# Design review: a nanobody against a ParB N-terminal domain-containing protein

The target is a ParB N-terminal domain-containing protein from Oscillospiraceae.

Target sequence: MRNTGVEYGSADRTPVVLPEMAELLPPLTGEQLAALEAELLKNGCYSPIIVNEDMVIIDGHNRQRLCEEHGIPYKMAVFSFEDLLEAKRWAIENQRGRRNLEKWELGKIALKLRPDIEAKARAN

Starting nanobody, numbered sequentially along the chain: QVQLVESGGGLVQAGGSLRLSCAASGSISSIYQRGWYRQAPGKERELVAAIVLRSGSTYYADSVKGRFTISRDNAKNTVYLQMNSLKPEDTAVYYCAAFDRYLVKLYWGQGTQVTVSS

Predicted complex (target, then binder):
């Protein structure tokens, strides 16, 4: 994984959503979503949405969705990943520090990654 | 509710081309992204190409980059997949999809068979 140093504004580019990336982590609770929405409406979107070189959202799906819904400008930072599995692992690790994910939630995420891990092992 | 109608599938020799079409109708104002998925026998359905309707930004799976082109005609609510340099490994049922960003929901067409003979 590498930060390319490339950035885009939402007025210039729009990112692509891969459902398997969007569904990777457990959904936020209603309370968590309401708090995020209130923060975005009050302060705007500070942190860039993380995308890969194909402009696929890697981190920030909820923020991007809420910004699009409310017409709030956002930025995207382009990171380079070896493959989608690396991007998924990075996204999970990035969220552990912010969400305090429980052990059973990590187990469910691990099960979602198993097909990608097996596919990569076969390709090597 | 969103309804998707695909057309353009068929049998073609390797190296040939096909153009798939997908017309959308219904409550389409919240559709963020349109795309094409495919499912080969014994494999999982995979995203092949996508286009973000607001800007025209596109995505392609590595296996089809340089060979397939997704495009749109917003006036007709239709997306297209131009498939060139077809290979036997492209054989699959191709499904068009519409992604509602706010409901986080995919709508699917019925699928159209593409068969590439060697």
């Amino acid at each position: 994984m590498r930060n390319t140093g490339v950035e885009y504004g939402s007025a210039d580019r729009t990112p692509v959503v891969l459902p398997e990336m969007a569904e990777l982590l457990p959904p936020l609770t209603g309370e968590q979503l309401a708090a995020l929405e209130a923060e975005l409406l009050k302060n705007g979107c500070y942190s860039p949405i993380i995308v890969n070189e194909d402009m696929v959202i890697i981190d920030g799906h909820n923020r991007q969705r809420l910004c699009e819904e409310h017409g709030i400008p956002y930025k995207m930072a382009v990171f380079s990943f070896e493959d989608l599995l690396e991007a998924k692992r990075w996204a999970i690790e990035n969220q552990r520090g912010r969400r305090n994910l429980e052990k059973w939630e990590l187990g469910k995420i691990a099960l979602k990654l198993r097909p990608d891990i097996e596919a990569k092992a076969r390709a090597n | 509710q969103v309804q998707l109608v695909e057309s353009g599938g068929g049998l073609v020799q390797a190296g040939g081309s096909l153009r798939l079409s997908c017309a959308a109708s219904g409550s389409i104002s919240s559709i963020y992204q349109r795309g094409w998925y495919r499912q080969a026998p014994g494999k999982e359905r995979e995203l092949v190409a996508a286009i973000v309707l607001r800007s025209g930004s596109t995505y392609y799976a590595d296996s089809v980059k340089g060979r397939f082109t997704i495009s749109r005609d917003n006036a007709k609510n239709t997306v297209y997949l131009q498939m060139n340099s077809l290979k036997p490994e492209d054989t699959a049922v191709y499904y068009c999809a519409a992604f509602d960003r706010y409901l986080v929901k995919l709508y699917w067409g019925q699928g159209t068979q593409v068969t590439v003979s060697s």

All structures and outcomes here reflect how a prediction model sees the interface; none is a laboratory measurement.

## The CDR loops along target Thr14 to Pro19

Round 1 mutates the binder with Tyr32→Ile, Val52→Lys and Arg54→Ala, and predicted affinity is far lower. In the starting design, which remains the incumbent, Tyr32 hydrogen-bonds to the target's Pro15 backbone and Gln64 while resting against Val17 and Glu68. Val52 contacts target Val16, and Arg54 forms a salt bridge with target Glu68. The variant cannot be placed reliably, and no single mutation can be blamed.

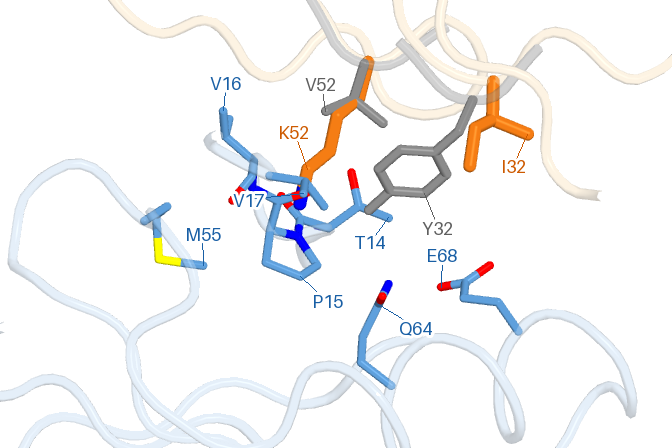
Tyr32→Ile and Val52→Lys overlaid on the incumbent's pose, with old side chains gray, new ones orange, and target residues, including Val16 and Gln64, blue. Each close-up shows one of several predicted models, with close polar atoms joined by dashes; the text goes by what most predictions agree on, which may be fewer bonds.

Round 2 combines Gln33→Ser, Ser57→Tyr and Leu106→Tyr. Computed binding goes down sharply. The incumbent's Gln33 and Ser57 hydrogen-bond to the target backbone at Val17 and Thr14, respectively, and Leu106 lies against target Pro19. Serine may be too short and the tyrosines too bulky, but there is no dependable pose to confirm this.

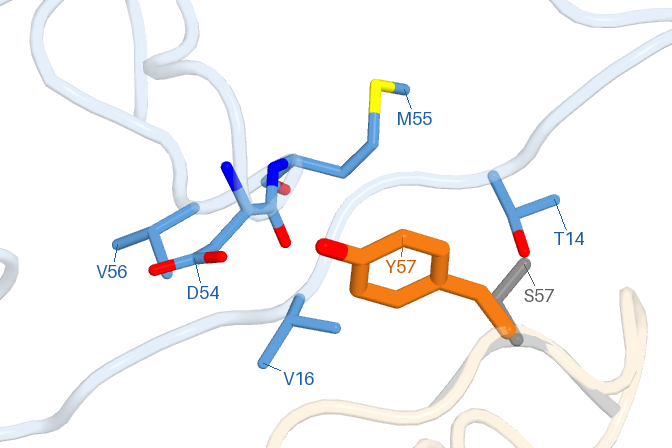
Ser57→Tyr overlaid on the incumbent's pose, near target Thr14 and Val16.

Round 3 tries Tyr32→Asn alone, with a strongly negative predicted effect. Asparagine holds none of tyrosine's contacts, and new ones from binder Phe99 and Val104 do not compensate. Although it can hydrogen-bond, it probably lacks the reach and surface to bridge target Pro15, Val17 and Gln64.

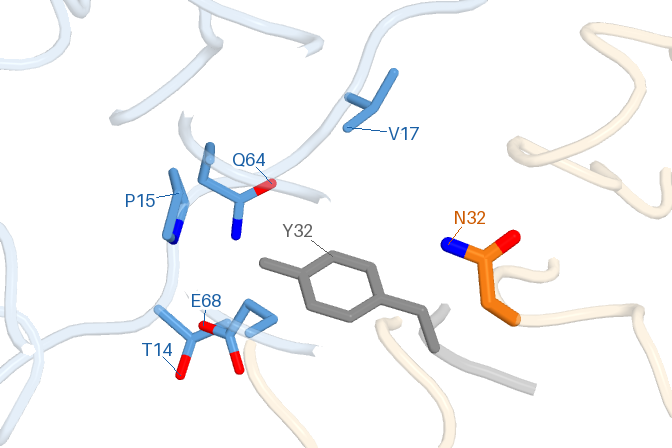
Tyr32→Asn beside target Pro15, Val17 and Gln64.

Round 4 makes Arg54→Lys, and predicted affinity is essentially unchanged. Lysine keeps the salt bridge to target Glu68, so either positive side chain seems adequate. The incumbent keeps arginine.

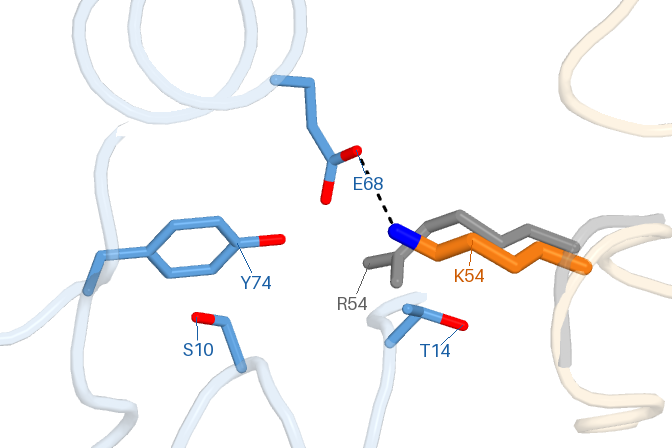
Arg54→Lys near target Thr14 and Glu68.

Round 5 brings Val52→Asn, Asp100→Asn and Val104→Ala; the variant is expected to be a much weaker binder. Beforehand, Asp100 has no stable contact and Val104 only grazes target Arg65. That casts suspicion on the polar replacement for Val52 beside hydrophobic target Val16, though the mutation is not isolated and the new pose is uncertain.

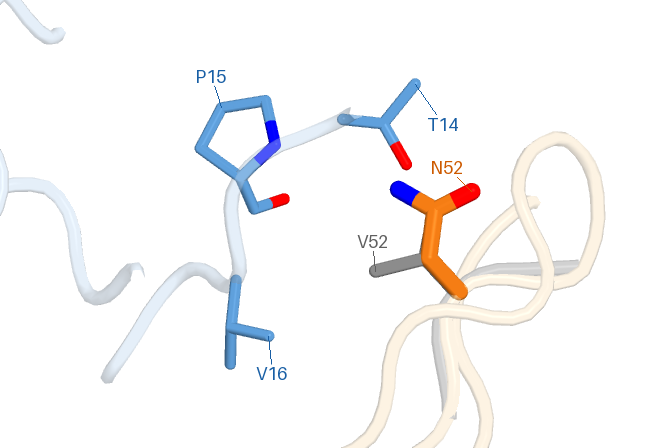
Val52→Asn overlaid on the incumbent's pose, by target Thr14, Pro15 and Val16.

With Gln33→Tyr, Tyr59→Phe and Tyr102→Arg in round 6, computed binding falls steeply. The incumbent's Gln33 bonds to the target's Val17 backbone, Tyr59 covers target Val16, Leu18, Asp54 and Val56, and Tyr102 meets target Glu69. A rigid ring may be unable to reproduce glutamine's bond, but no trustworthy pose emerges to show it.

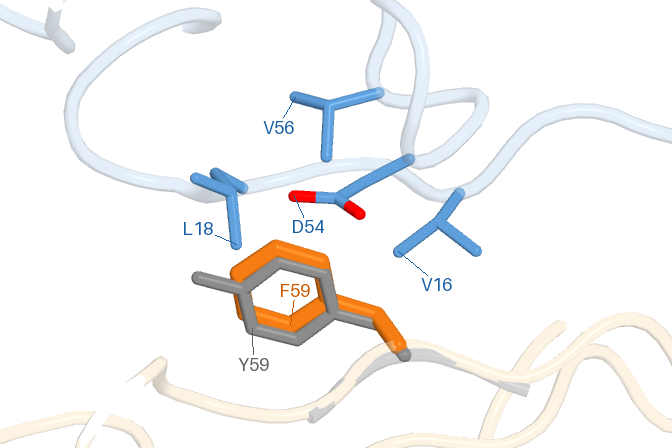
Tyr59→Phe overlaid on the incumbent's pose, against target Val16, Leu18 and Val56.

Round 7 tests Tyr32→Pro, and predicted affinity is much lower. Proline makes no lasting contact, and hydrogen bonds from Ser55 to target Thr14 and from Arg101 to target His61 disappear, although some contacts form elsewhere. As with asparagine, losing the long aromatic side chain is the likely cost; proline may also distort the loop.

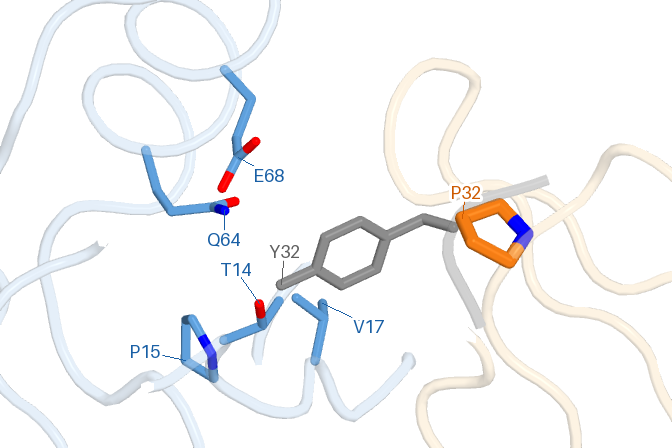
Tyr32→Pro beside target Pro15, Val17 and Gln64.

Round 8 joins Val52→Leu, Arg54→Lys and Phe99→Ile. The predicted effect is large and negative. Lysine alone is neutral, which points toward the reshaped side chains at 52 and 99, originally against target Val16 and Val17. Shape may matter as well as hydrophobicity here, though the variant's placement is unresolved.

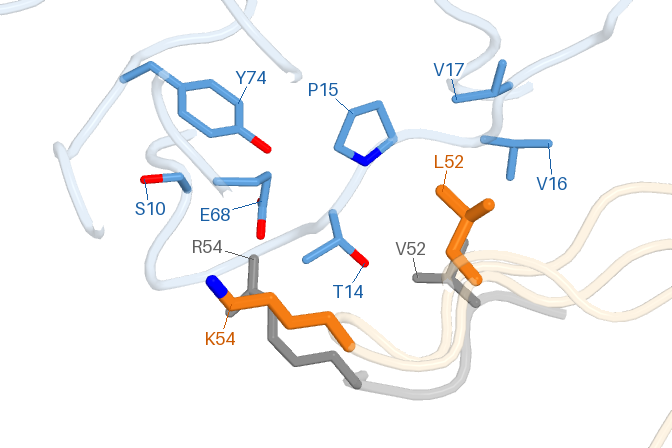
Val52→Leu and Arg54→Lys overlaid on the incumbent's pose, near target Val16 and Glu68.

Round 9 introduces Gln33→Met, Arg54→Ser and Ser57→Asp, and a far weaker binder is expected. Methionine's side chain cannot replace glutamine's hydrogen bond, serine cannot form the salt bridge, and aspartate brings a charge to the position facing target Thr14. Without a credible pose, these possible costs cannot be separated.

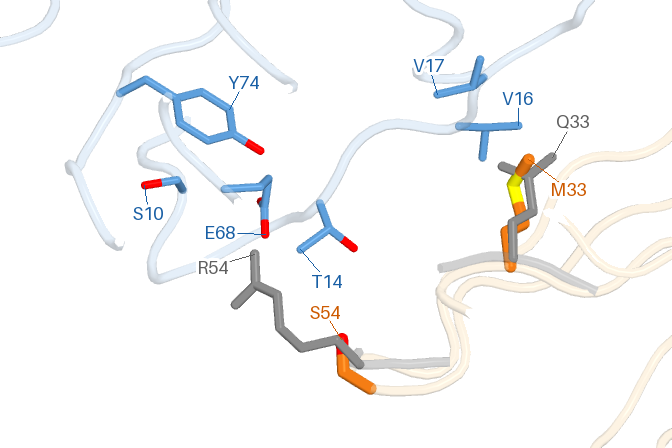
Gln33→Met and Arg54→Ser overlaid on the incumbent's pose, near target Val17 and Glu68.

## CDR3 and the target surface around Arg65

Round 10, Tyr102→Gly, leaves computed binding about level. Tyrosine leans on target Glu69, whereas glycine only brushes it and Arg65, so this ring appears dispensable. The mutation is not carried forward.

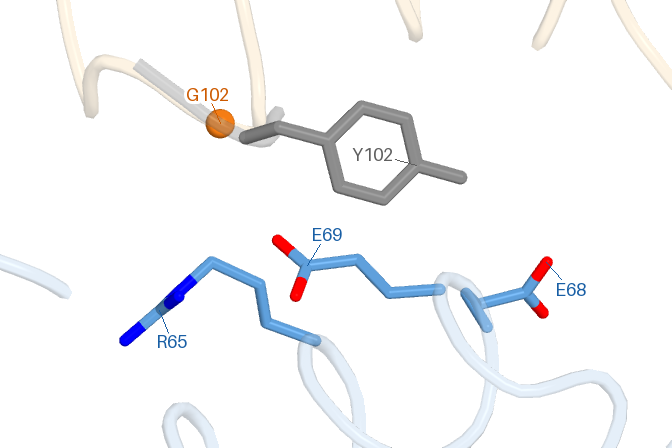
Tyr102→Gly near target Arg65 and Glu69.

Round 11 applies Tyr32→Trp, Tyr59→Thr and Arg101→Tyr, giving far lower predicted affinity. The incumbent's Arg101 hydrogen-bonds to the target's His61 backbone and Gln64 and contacts Val17 and Arg65. Tyrosine removes a like-charge pairing with target Arg65 but probably sacrifices that network, while two other well-connected residues change too. The new contacts cannot be assigned reliably.

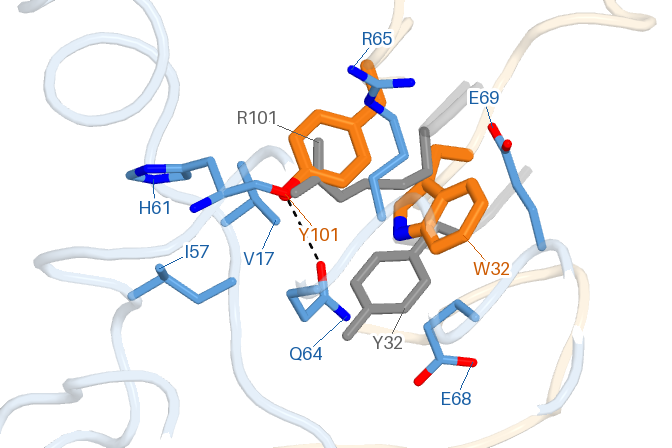
Arg101→Tyr and Tyr32→Trp among target Val17, His61, Gln64 and Arg65.

## CDR2 and its neighbors around target Thr14

Round 12 makes Ser55→Gly, and computed binding goes up. Serine's hydrogen bond to target Thr14 gives way to a faint touch, but neighboring Arg54 now lies against Thr14, bonds to it through its own backbone, and also bonds to the target's Ser10 backbone. Glycine's flexibility plausibly lets the loop settle closer. This variant becomes the incumbent.

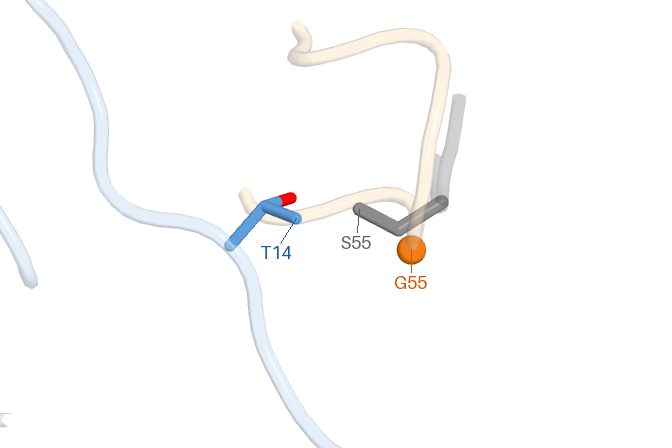
Ser55→Gly next to target Thr14.

Round 13 adds Arg54→Ser, Ser57→Thr and Tyr59→Leu. The predicted effect is positive, and all three join Gly55 in the incumbent. Thr57 keeps the bond to the target's Thr14 backbone and gains contact with Val16, plausibly through its extra methyl group. Leu59 covers the same largely hydrophobic patch as tyrosine. Ser54 only skims target Thr14, which binder Tyr32 and Val52 now contact. The salt bridges from Arg54 to target Glu68 and from Lys65 to target Asp54 are lost, suggesting that close fit can outweigh them, though no mutation earns individual credit.

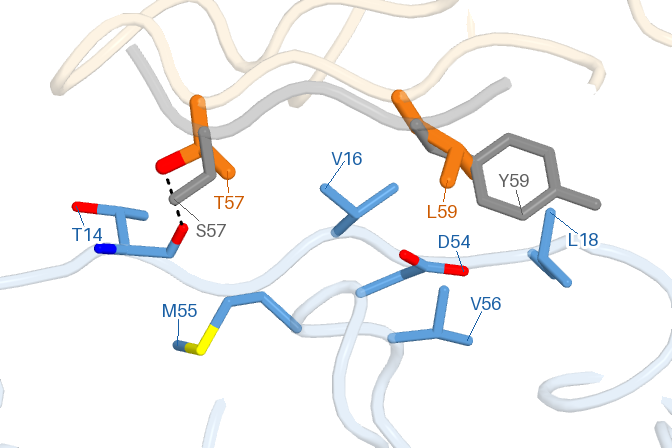
Tyr59→Leu and Ser57→Thr against target Thr14, Val16, Leu18 and Val56.

Round 14 tries Gly55→Leu, with little change in predicted affinity. Leucine reaches target Asp12, Arg13 and Thr14, but among other shifts, Tyr32 and Val52 lose their contact with Thr14. Gains and losses may cancel, so glycine's flexibility is apparently not essential in this background. Gly55 stays.

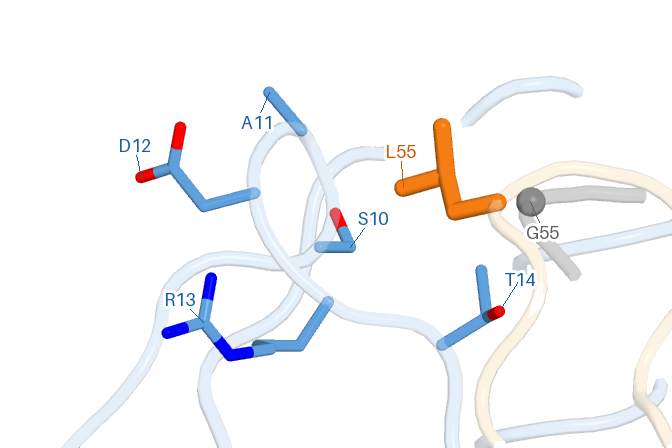
Gly55→Leu alongside target Asp12, Arg13 and Thr14.

Round 15 combines Tyr32→Arg, Val52→Ala and Ser54→Asp, and computed binding drops heavily. Arg32 trades tyrosine's contacts for a salt bridge with target Glu68, and Ala52 no longer reaches target Val16. The binder's Asp54 gains a backbone hydrogen bond to target Thr14 but puts negative charge near Glu68. Arg101 also loses its hold on target Gln64 and Arg65. Any of these changes could contribute, and the incumbent stands.

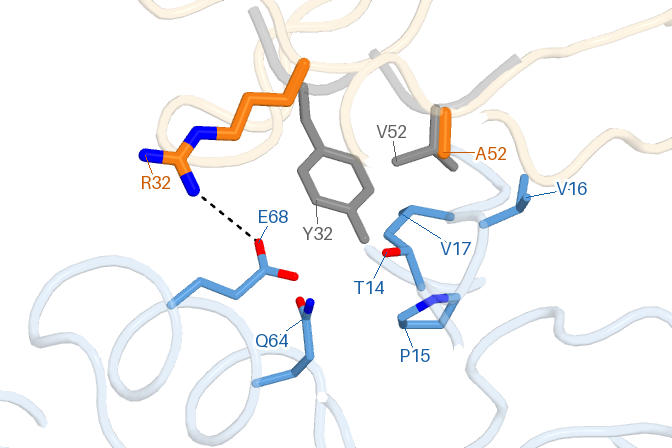
Tyr32→Arg and Val52→Ala near target Val16, Gln64 and Glu68.

## The whole interface

The best design comes from round 13 and carries Arg54→Ser, Ser55→Gly, Ser57→Thr and Tyr59→Leu. Its modelled interface is confident, and its predicted affinity is far higher than the starting design's.

Final sequence: QVQLVESGGGLVQAGGSLRLSCAASGSISSIYQRGWYRQAPGKERELVAAIVLSGGTTLYADSVKGRFTISRDNAKNTVYLQMNSLKPEDTAVYYCAAFDRYLVKLYWGQGTQVTVSS

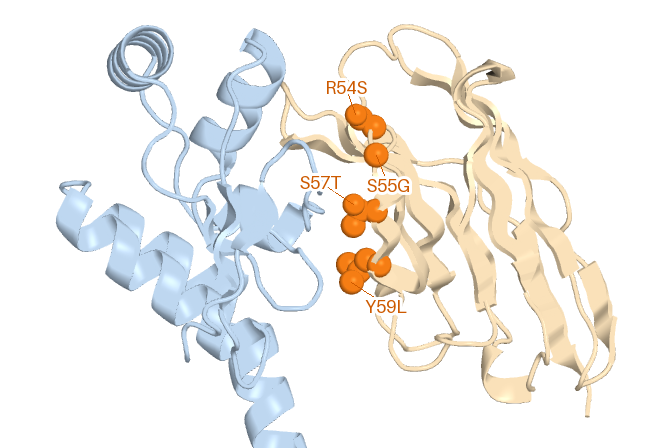
The final complex, with the target pale blue, the binder pale orange and side chains that differ from the start as orange spheres.

The predictions favor a binder that follows target Thr14 to Pro19, hydrogen-bonding to its backbone and covering its hydrophobic side chains. Binder Tyr32 has the clearest support, combining a ring for packing with hydrogen bonds to target Pro15 and Gln64. Gln33 and Arg101 supply long hydrogen-bonding side chains, while Val52, Phe99 and Leu106 supply nonpolar surface, although these five are only tested in combinations.

In CDR2, the favored set is serine at 54, glycine or leucine at 55, threonine at 57 and leucine at 59. The ring at 102 and the starting salt bridges appear optional. The predictions argue against shortening Tyr32 and, more tentatively, against replacing Gln33 or Val52 or placing negative charge near target Glu68.